# Recognition of Runella XisI by a helical minibinder

A phenylalanine at the end of a helix, with an aspartate immediately before it, marks the site considered here on the XisI protein from Runella. Together they offer a binder an aromatic surface beside a negative charge.

Target sequence: MDKLIFYKSVVQNIMNTIVSDFQSATQPFQMQMIKDDSHGQYLLFQNDWHNERRLYGPILHMEVASSGKVWIHYDGTDLVVVEQLLEAGIPKEDIVLGLRSPVVRTDTGFAVA

Starting minibinder, 79 residues: GVDYDAIFEFYREKLMELIKDITDEEEALKVWREIRGQAYTEILDHDADRAQIKKHYRVMYDMKKEVKKKMAERRKARQ

Here is the predicted structure of the unmutated complex.
């Protein structure tokens, strides 16, 4: 399997599982995946109301870059998606913690870019 | 203020009781999804902020792993 195709499938499987796990049984699609497969962009977005409270914004943003790196740009879930990526077979050197500054990334053991 | 940790622990205990005699992983995960939804609704009813909603995701994911581990142990024990 092409590395980029494999990485995109891993990211999508993780995100689809999150959507399935965290959607309401009585109110479908409180969480939506928004994606651009050709550019490797995958975004989970909360778009919901609870009573008069608007629940709207990004939940998780990952990218599979053409360089072969998987970026975590935003993580509002604390679901340890890094561990899930590693368990699925994406090596540490191909994961970029984009939610950290480039300086901080040098000390993480993950890819810098 | 609201003791969100107590809310999460209540739902963890409720989950463990509801799955105590379940051995099928898919059946147990269905119960977990129902409990997760109940916990989410309760913290939102208490005006949980973004940080508590983020913690809800983490807590429920850890519970899911615990459920899967228990089902694997029960399946092994029946062999």
């Amino acid at each position: 399997m092409d590395k980029l195709i494999f990485y995109k499938s891993v990211v999508q499987n993780i995100m689809n599982t999150i959507v399935s796990d965290f959607q309401s049984a009585t109110q479908p699609f409180q969480m939506q995946m928004i994606k651009d497969d050709s550019h490797g962009q995958y975004l989970l977005f909360q778009n919901d109301w609870h009573n008069e409270r608007r629940l709207y914004g990004p939940i998780l943003h990952m990218e599979v870059a053409s360089s072969g790196k998987v970026w975590i740009h935003y993580d509002g879930t604390d679901l340890v998606v890094v561990e899930q990526l590693l368990e699925a077979g994406i090596p540490k050197e191909d994961i970029v913690l984009g939610l950290r500054s480039p300086v901080v990334r040098t000390d993480t053991g993950f890819a810098v870019a | 203020g609201v003791d969100y940790d107590a809310i999460f622990e209540f739902y963890r205990e409720k989950l463990m009781e509801l799955i105590k005699d379940i051995t099928d992983e898919e059946e147990a995960l269905k119960v977990w999804r129902e409990i997760r939804g109940q916990a989410y609704t309760e913290i939102l009813d208490h005006d949980a902020d973004r940080a508590q909603i983020k913690k809800h995701y983490r807590v429920m994911y850890d519970m899911k792993k615990e459920v899967k581990k228990k089902m694997a142990e029960r399946r092994k024990a029946r062999q």

All structures here are predicted, and every judgment of binding is computed from them rather than measured.

In the starting model, the target's Phe22 is surrounded by binder residues Arg36, from helix 2, and Tyr57 and Met60, from helix 3. The target's Asp21 rests against binder Trp32 and forms salt bridges with binder Arg33 and Lys64. Further along, helix 3 lies against the target loop from Gly76 to Leu79. Each variant adds mutations to the best design so far, which at first is the starting binder.

## The Asp21 edge and the Gly76 loop of the target

The Arg33Tyr+Lys64Phe variant is predicted to associate far less readily than the starting design. Both salt bridges to target Asp21 disappear. The new tyrosine hydrogen-bonds to the backbone of target Ser20 and Asp21, but the phenylalanine finds no lasting partner. Stripping both positive charges from around the carboxylate is a plausible cause, although the two mutations' effects cannot be separated.

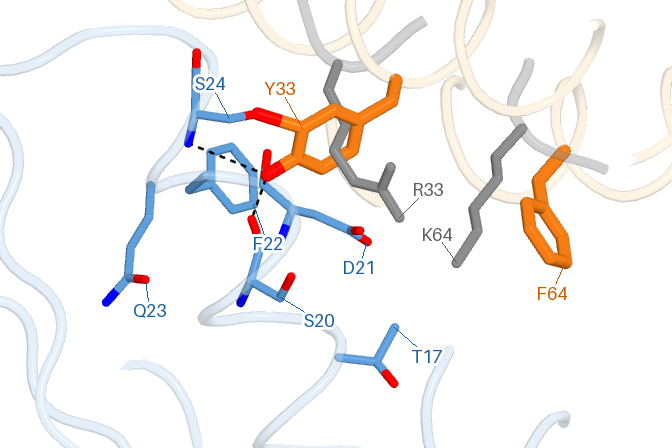
Arg33Tyr+Lys64Phe beside target Ser20, Asp21, Phe22 and Ser24, with old side chains gray, new ones orange and target residues blue. Dashes in these pictures mark polar contacts in a single prediction; the text follows the consensus of the predictions, so the two can differ.

Bearing the Tyr61Ile substitution, the binder is expected to bind less strongly. Isoleucine keeps the tyrosine's contact with target Leu79 and also reaches target Phe22, so the contacts do not explain the decline.

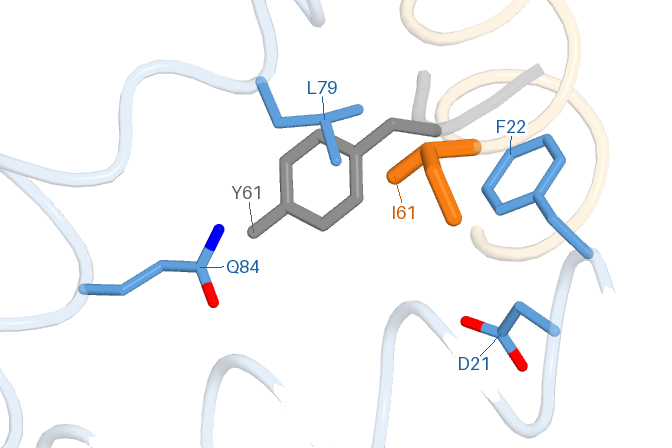
Tyr61Ile near target Phe22, Leu79 and Gln84.

The modelled interaction of the Asp47Gln+Lys54Tyr variant keeps about the strength of the best design so far. Binder position 47, in a loop, only grazes target Arg53 in either form. At position 54, lysine's hydrogen bond to the backbone of target Asp75 gives way to bonds from tyrosine to target Tyr74 and the Pro58 backbone. The exchange appears even, and neither mutation is retained.

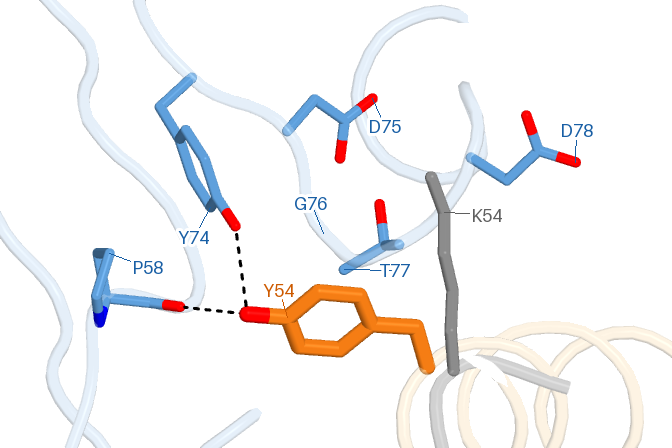
Lys54Tyr among target Pro58, Tyr74, Asp75 and Gly76.

The Arg33Leu variant is predicted to associate about as readily as the starting design, and is set aside. Leucine lies against target Asp21 where arginine made a salt bridge. That bridge therefore seems dispensable, at least while binder Lys64 still pairs with the aspartate.

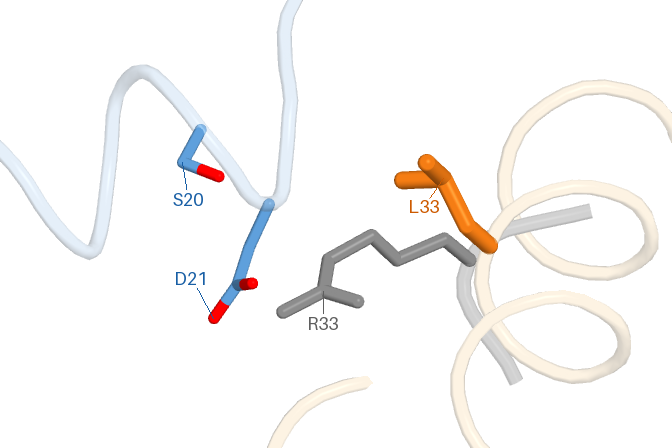
Arg33Leu next to target Ser20 and Asp21.

## The surface between target Phe22 and Thr77

With Tyr57Trp+Lys64Asn, the binder is computed to bind less strongly. Tryptophan still touches target Phe22, Met31 and Thr77, but not Leu79, while the short, neutral asparagine scarcely reaches target Asp21. The lost salt bridge may be responsible, as may the bulkier ring.

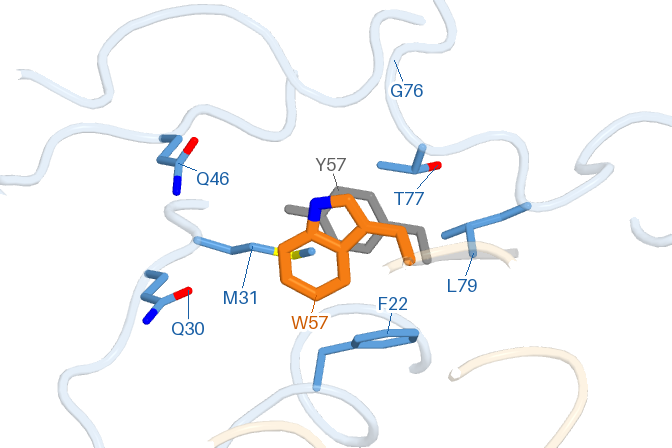
Tyr57Trp amid target Phe22, Met31, Thr77 and Leu79.

The predicted interaction of the Lys54Met variant holds roughly level, and the starting design stays. Methionine keeps contact with target Gly76, giving up Thr77, Asp78 and the hydrogen bond to the Asp75 backbone. The lysine's charged tip appears to add little here.

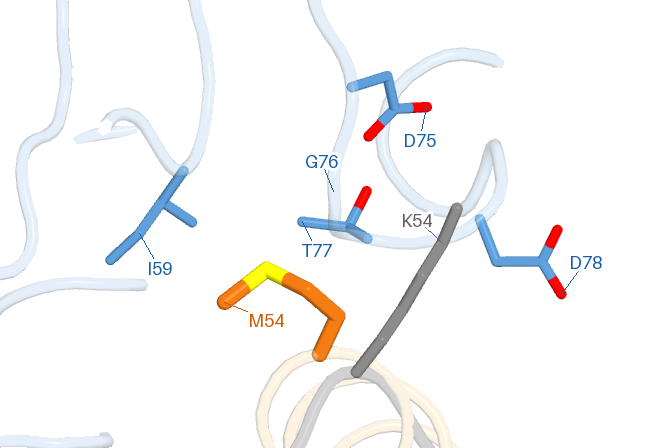
Lys54Met alongside target Asp75, Gly76, Thr77 and Asp78.

The Tyr40Arg variant is predicted to associate more readily, and becomes the best design so far. Tyrosine's hydrogen bond to target Gln46 is replaced by packing against target Phe29, an aromatic partner well suited to arginine's long chain and flat, charged head. Binder Glu34 also gains hydrogen bonds to target Ser24 and the Ala25 backbone. Part of the benefit may thus come from the way helix 2 settles against this target loop.

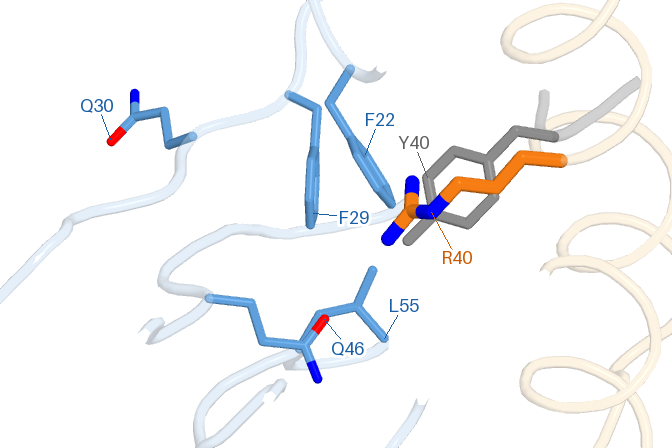
Tyr40Arg near target Phe22, Phe29 and Gln46.

## The target's Ser24 loop and Val80 flank

Bearing Glu34Arg+Tyr61Val, the binder is expected to bind far less strongly than the Tyr40Arg design. Glutamate hydrogen-bonds to the target loop from Ser24 to Thr26, whereas arginine, a donor rather than an acceptor, makes no stable contact. Tyrosine at position 61 by now rests on target Val80 and Gln84, but valine meets Phe22 and Leu79 instead. The binder shifts as a whole, and its Arg40 leaves target Phe29. Either mutation could contribute.

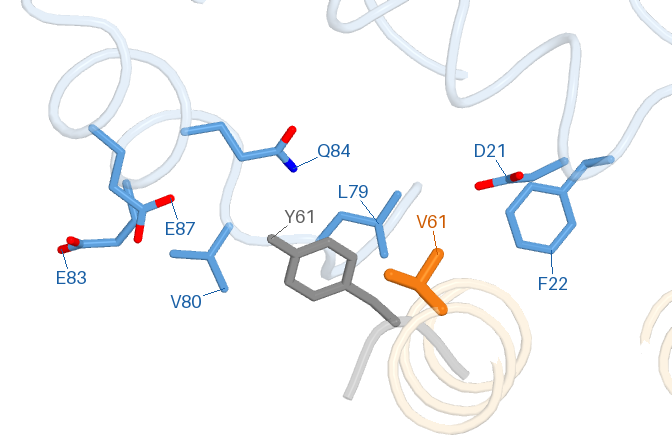
Tyr61Val with target Phe22, Leu79, Val80 and Gln84.

The modelled interaction of the Glu34Ile+Tyr57Phe variant loses strength against the best design so far. Phenylalanine preserves the tyrosine's packing on target Ile18, Phe22, Thr77 and Val80, while isoleucine abandons the target's Ser24 loop. This points toward the glutamate's hydrogen bonds, without excluding a role for the missing tyrosine hydroxyl.

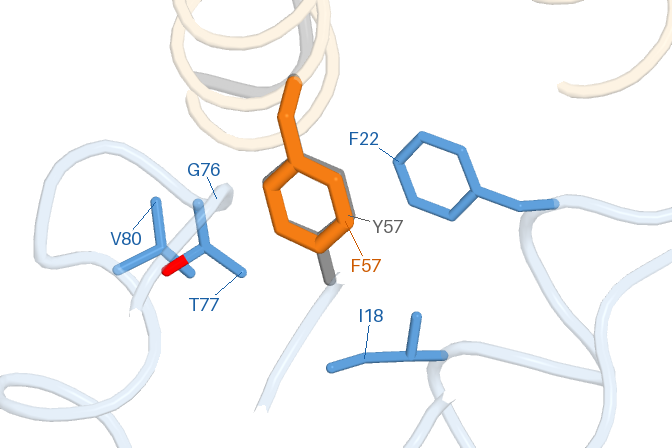
Tyr57Phe among target Ile18, Phe22, Thr77 and Val80.

The Lys55Arg variant is predicted to associate about as readily as the best design so far, and is not kept. Lysine only brushes target Asp78 and arginine has no consistent partner, as befits a peripheral position.

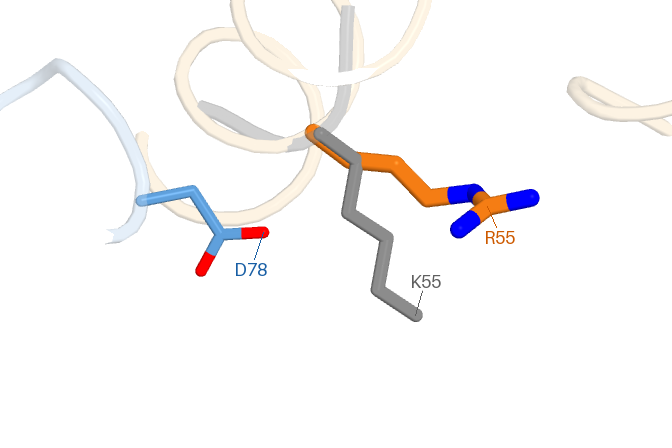
Lys55Arg in the vicinity of target Asp78.

## Helix 2 opposite target Asp21 and Phe22

Carrying Trp32Val+Arg36Lys, the binder is computed to bind far less strongly. The small valine loses the tryptophan's contact with target Asp21. Lysine stays against target Phe22 and trades arginine's hydrogen bond to the Asp21 backbone for a salt bridge, while binder Tyr57 loses target Ile18 and Val80. The added charge pair apparently cannot make up for the lost packing.

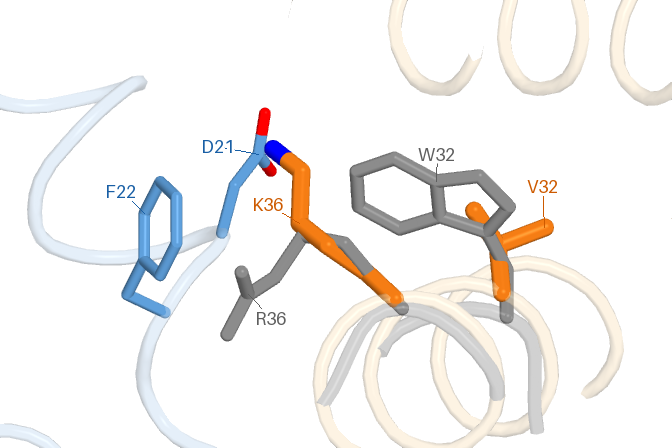
Trp32Val+Arg36Lys opposite target Asp21 and Phe22.

The predicted interaction of the Arg36Trp+Asp47Gly variant gains strength over the best design so far, and both mutations are carried forward. Direct contacts do not account for this: tryptophan gives up arginine's hold on target Asp21 and Phe22, and glycine, like aspartate, merely skims target Arg53. Elsewhere, binder Arg40 and His56 close on target Phe22, and binder Met60 meets target Asp21. The gain may come from this repacking, but neither mutation can be credited alone.

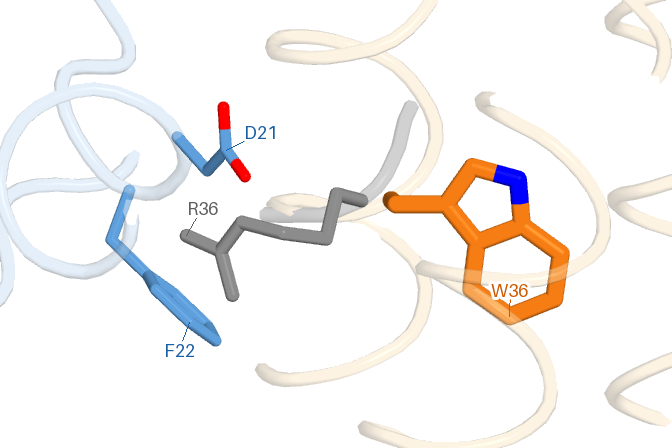
Arg36Trp near target Asp21 and Phe22.

## From the target's Tyr74 strand back to Phe22

The Thr41Asn+Lys54Arg variant is expected to associate about as readily as the best design so far, and is not adopted. Asparagine preserves threonine's hydrogen bond to target Gln27 and adds contact with target His50. Arginine keeps lysine's contact with target Gly76 but loses Asp78. Both mutations broadly conserve the original chemistry.

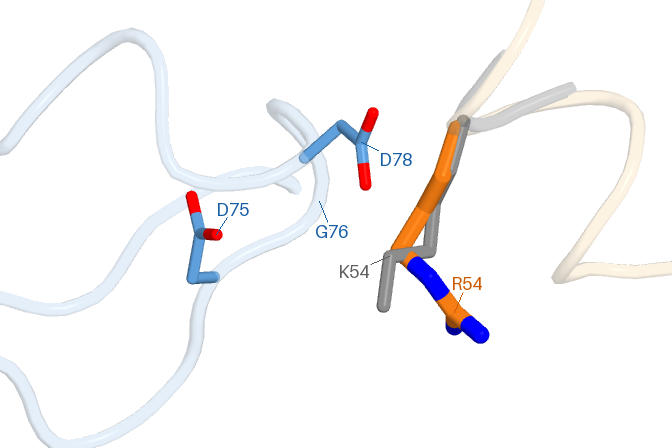
Lys54Arg beside target Asp75, Gly76 and Asp78.

Bearing the Arg50Leu substitution, the binder is predicted to bind less strongly. Arginine, on helix 3, both lies against target Tyr74 and hydrogen-bonds to it. Leucine does neither, and binder His56 also leaves target Phe22. This lone mutation suggests that the position needs reach and a polar tip.

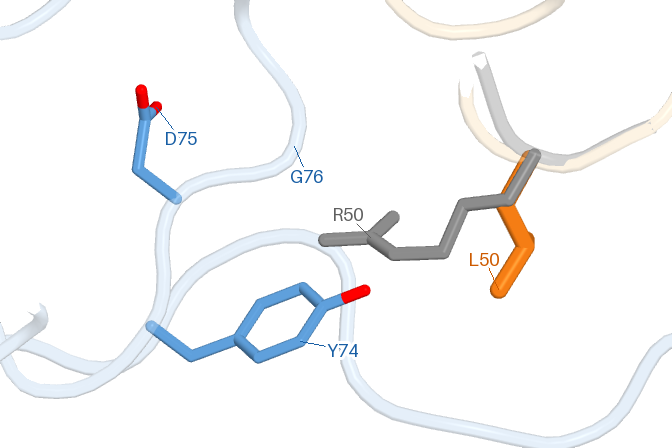
Arg50Leu near target Tyr74, Asp75 and Gly76.

The modelled interaction of the Trp36Met+Lys54Arg variant is essentially unchanged in strength, so the best design so far stands. Neither side chain at binder position 36 engages the target steadily, and arginine at 54 again keeps only target Gly76. The tryptophan ring itself therefore seems unnecessary.

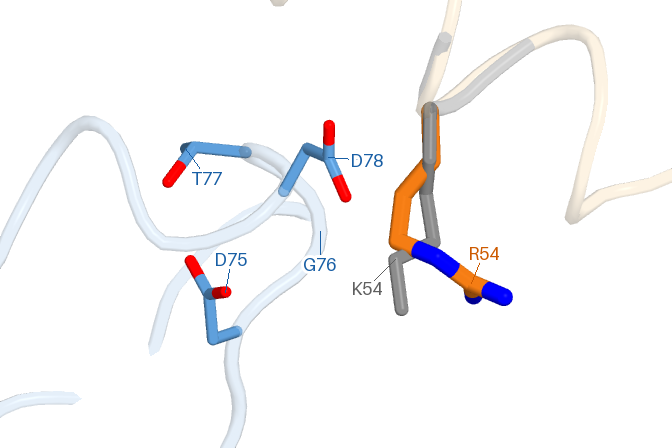
Lys54Arg along target Asp75, Gly76, Thr77 and Asp78.

The Trp32Arg+Tyr57Phe variant is predicted to associate less readily than the best design so far. Arginine replaces aromatic packing on target Asp21 with a salt bridge. Phenylalanine keeps target Phe22 and Thr77 but exchanges Ile18 and Val80 for Ile59. Once more a new charge pair seems not to offset altered packing, though the cost could lie at either position.

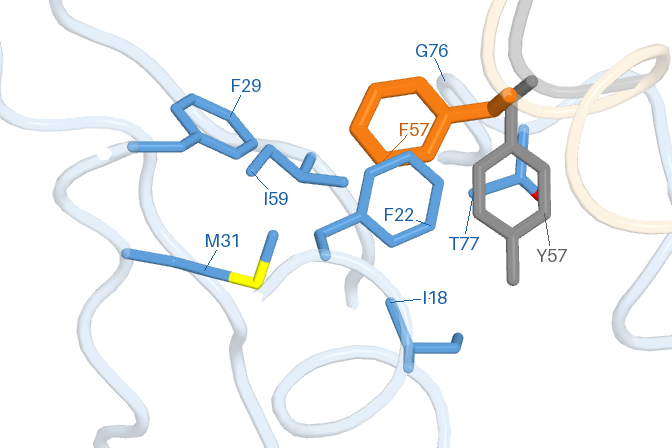
Tyr57Phe amid target Ile18, Phe22, Ile59 and Thr77.

## The interface as a whole

The best design overall carries Arg36Trp+Tyr40Arg+Asp47Gly. It is predicted to bind far more strongly than the starting design, and its interface is modelled with confidence.

Final sequence: GVDYDAIFEFYREKLMELIKDITDEEEALKVWREIWGQARTEILDHGADRAQIKKHYRVMYDMKKEVKKKMAERRKARQ

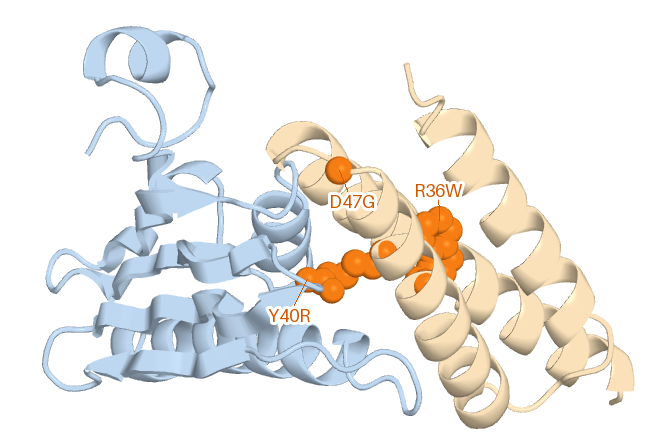
The whole final complex, with the target pale blue, the binder pale orange and side chains that differ from the start as orange spheres.

The predictions favor a binder that encloses target Phe22 with long or aromatic side chains, here Arg40, His56, Tyr57 and Met60, with Arg40 also reaching target Phe29. Single mutations support arginine at 40, arginine at 50 facing target Tyr74, and tyrosine over a branched aliphatic residue at 61. That tyrosine finally rests on target Val80 and Gln84, near salt bridges from binder Arg58 and Lys65 to the target's acidic residues.

Paired mutations suggest, less firmly, keeping a hydrogen-bond acceptor at binder position 34 for the target's Ser24 loop, tyrosine at 57, and both a large ring at 32 and a positive charge at 64 beside target Asp21. Binder positions 54 and 55 are tolerant, 33 accepts leucine, and 36 needs no direct contact. The predictions disfavor removing both salt bridges to target Asp21, sacrificing packing for an extra one, and placing short aliphatic side chains at 34 or 50, where polar groups reach the target.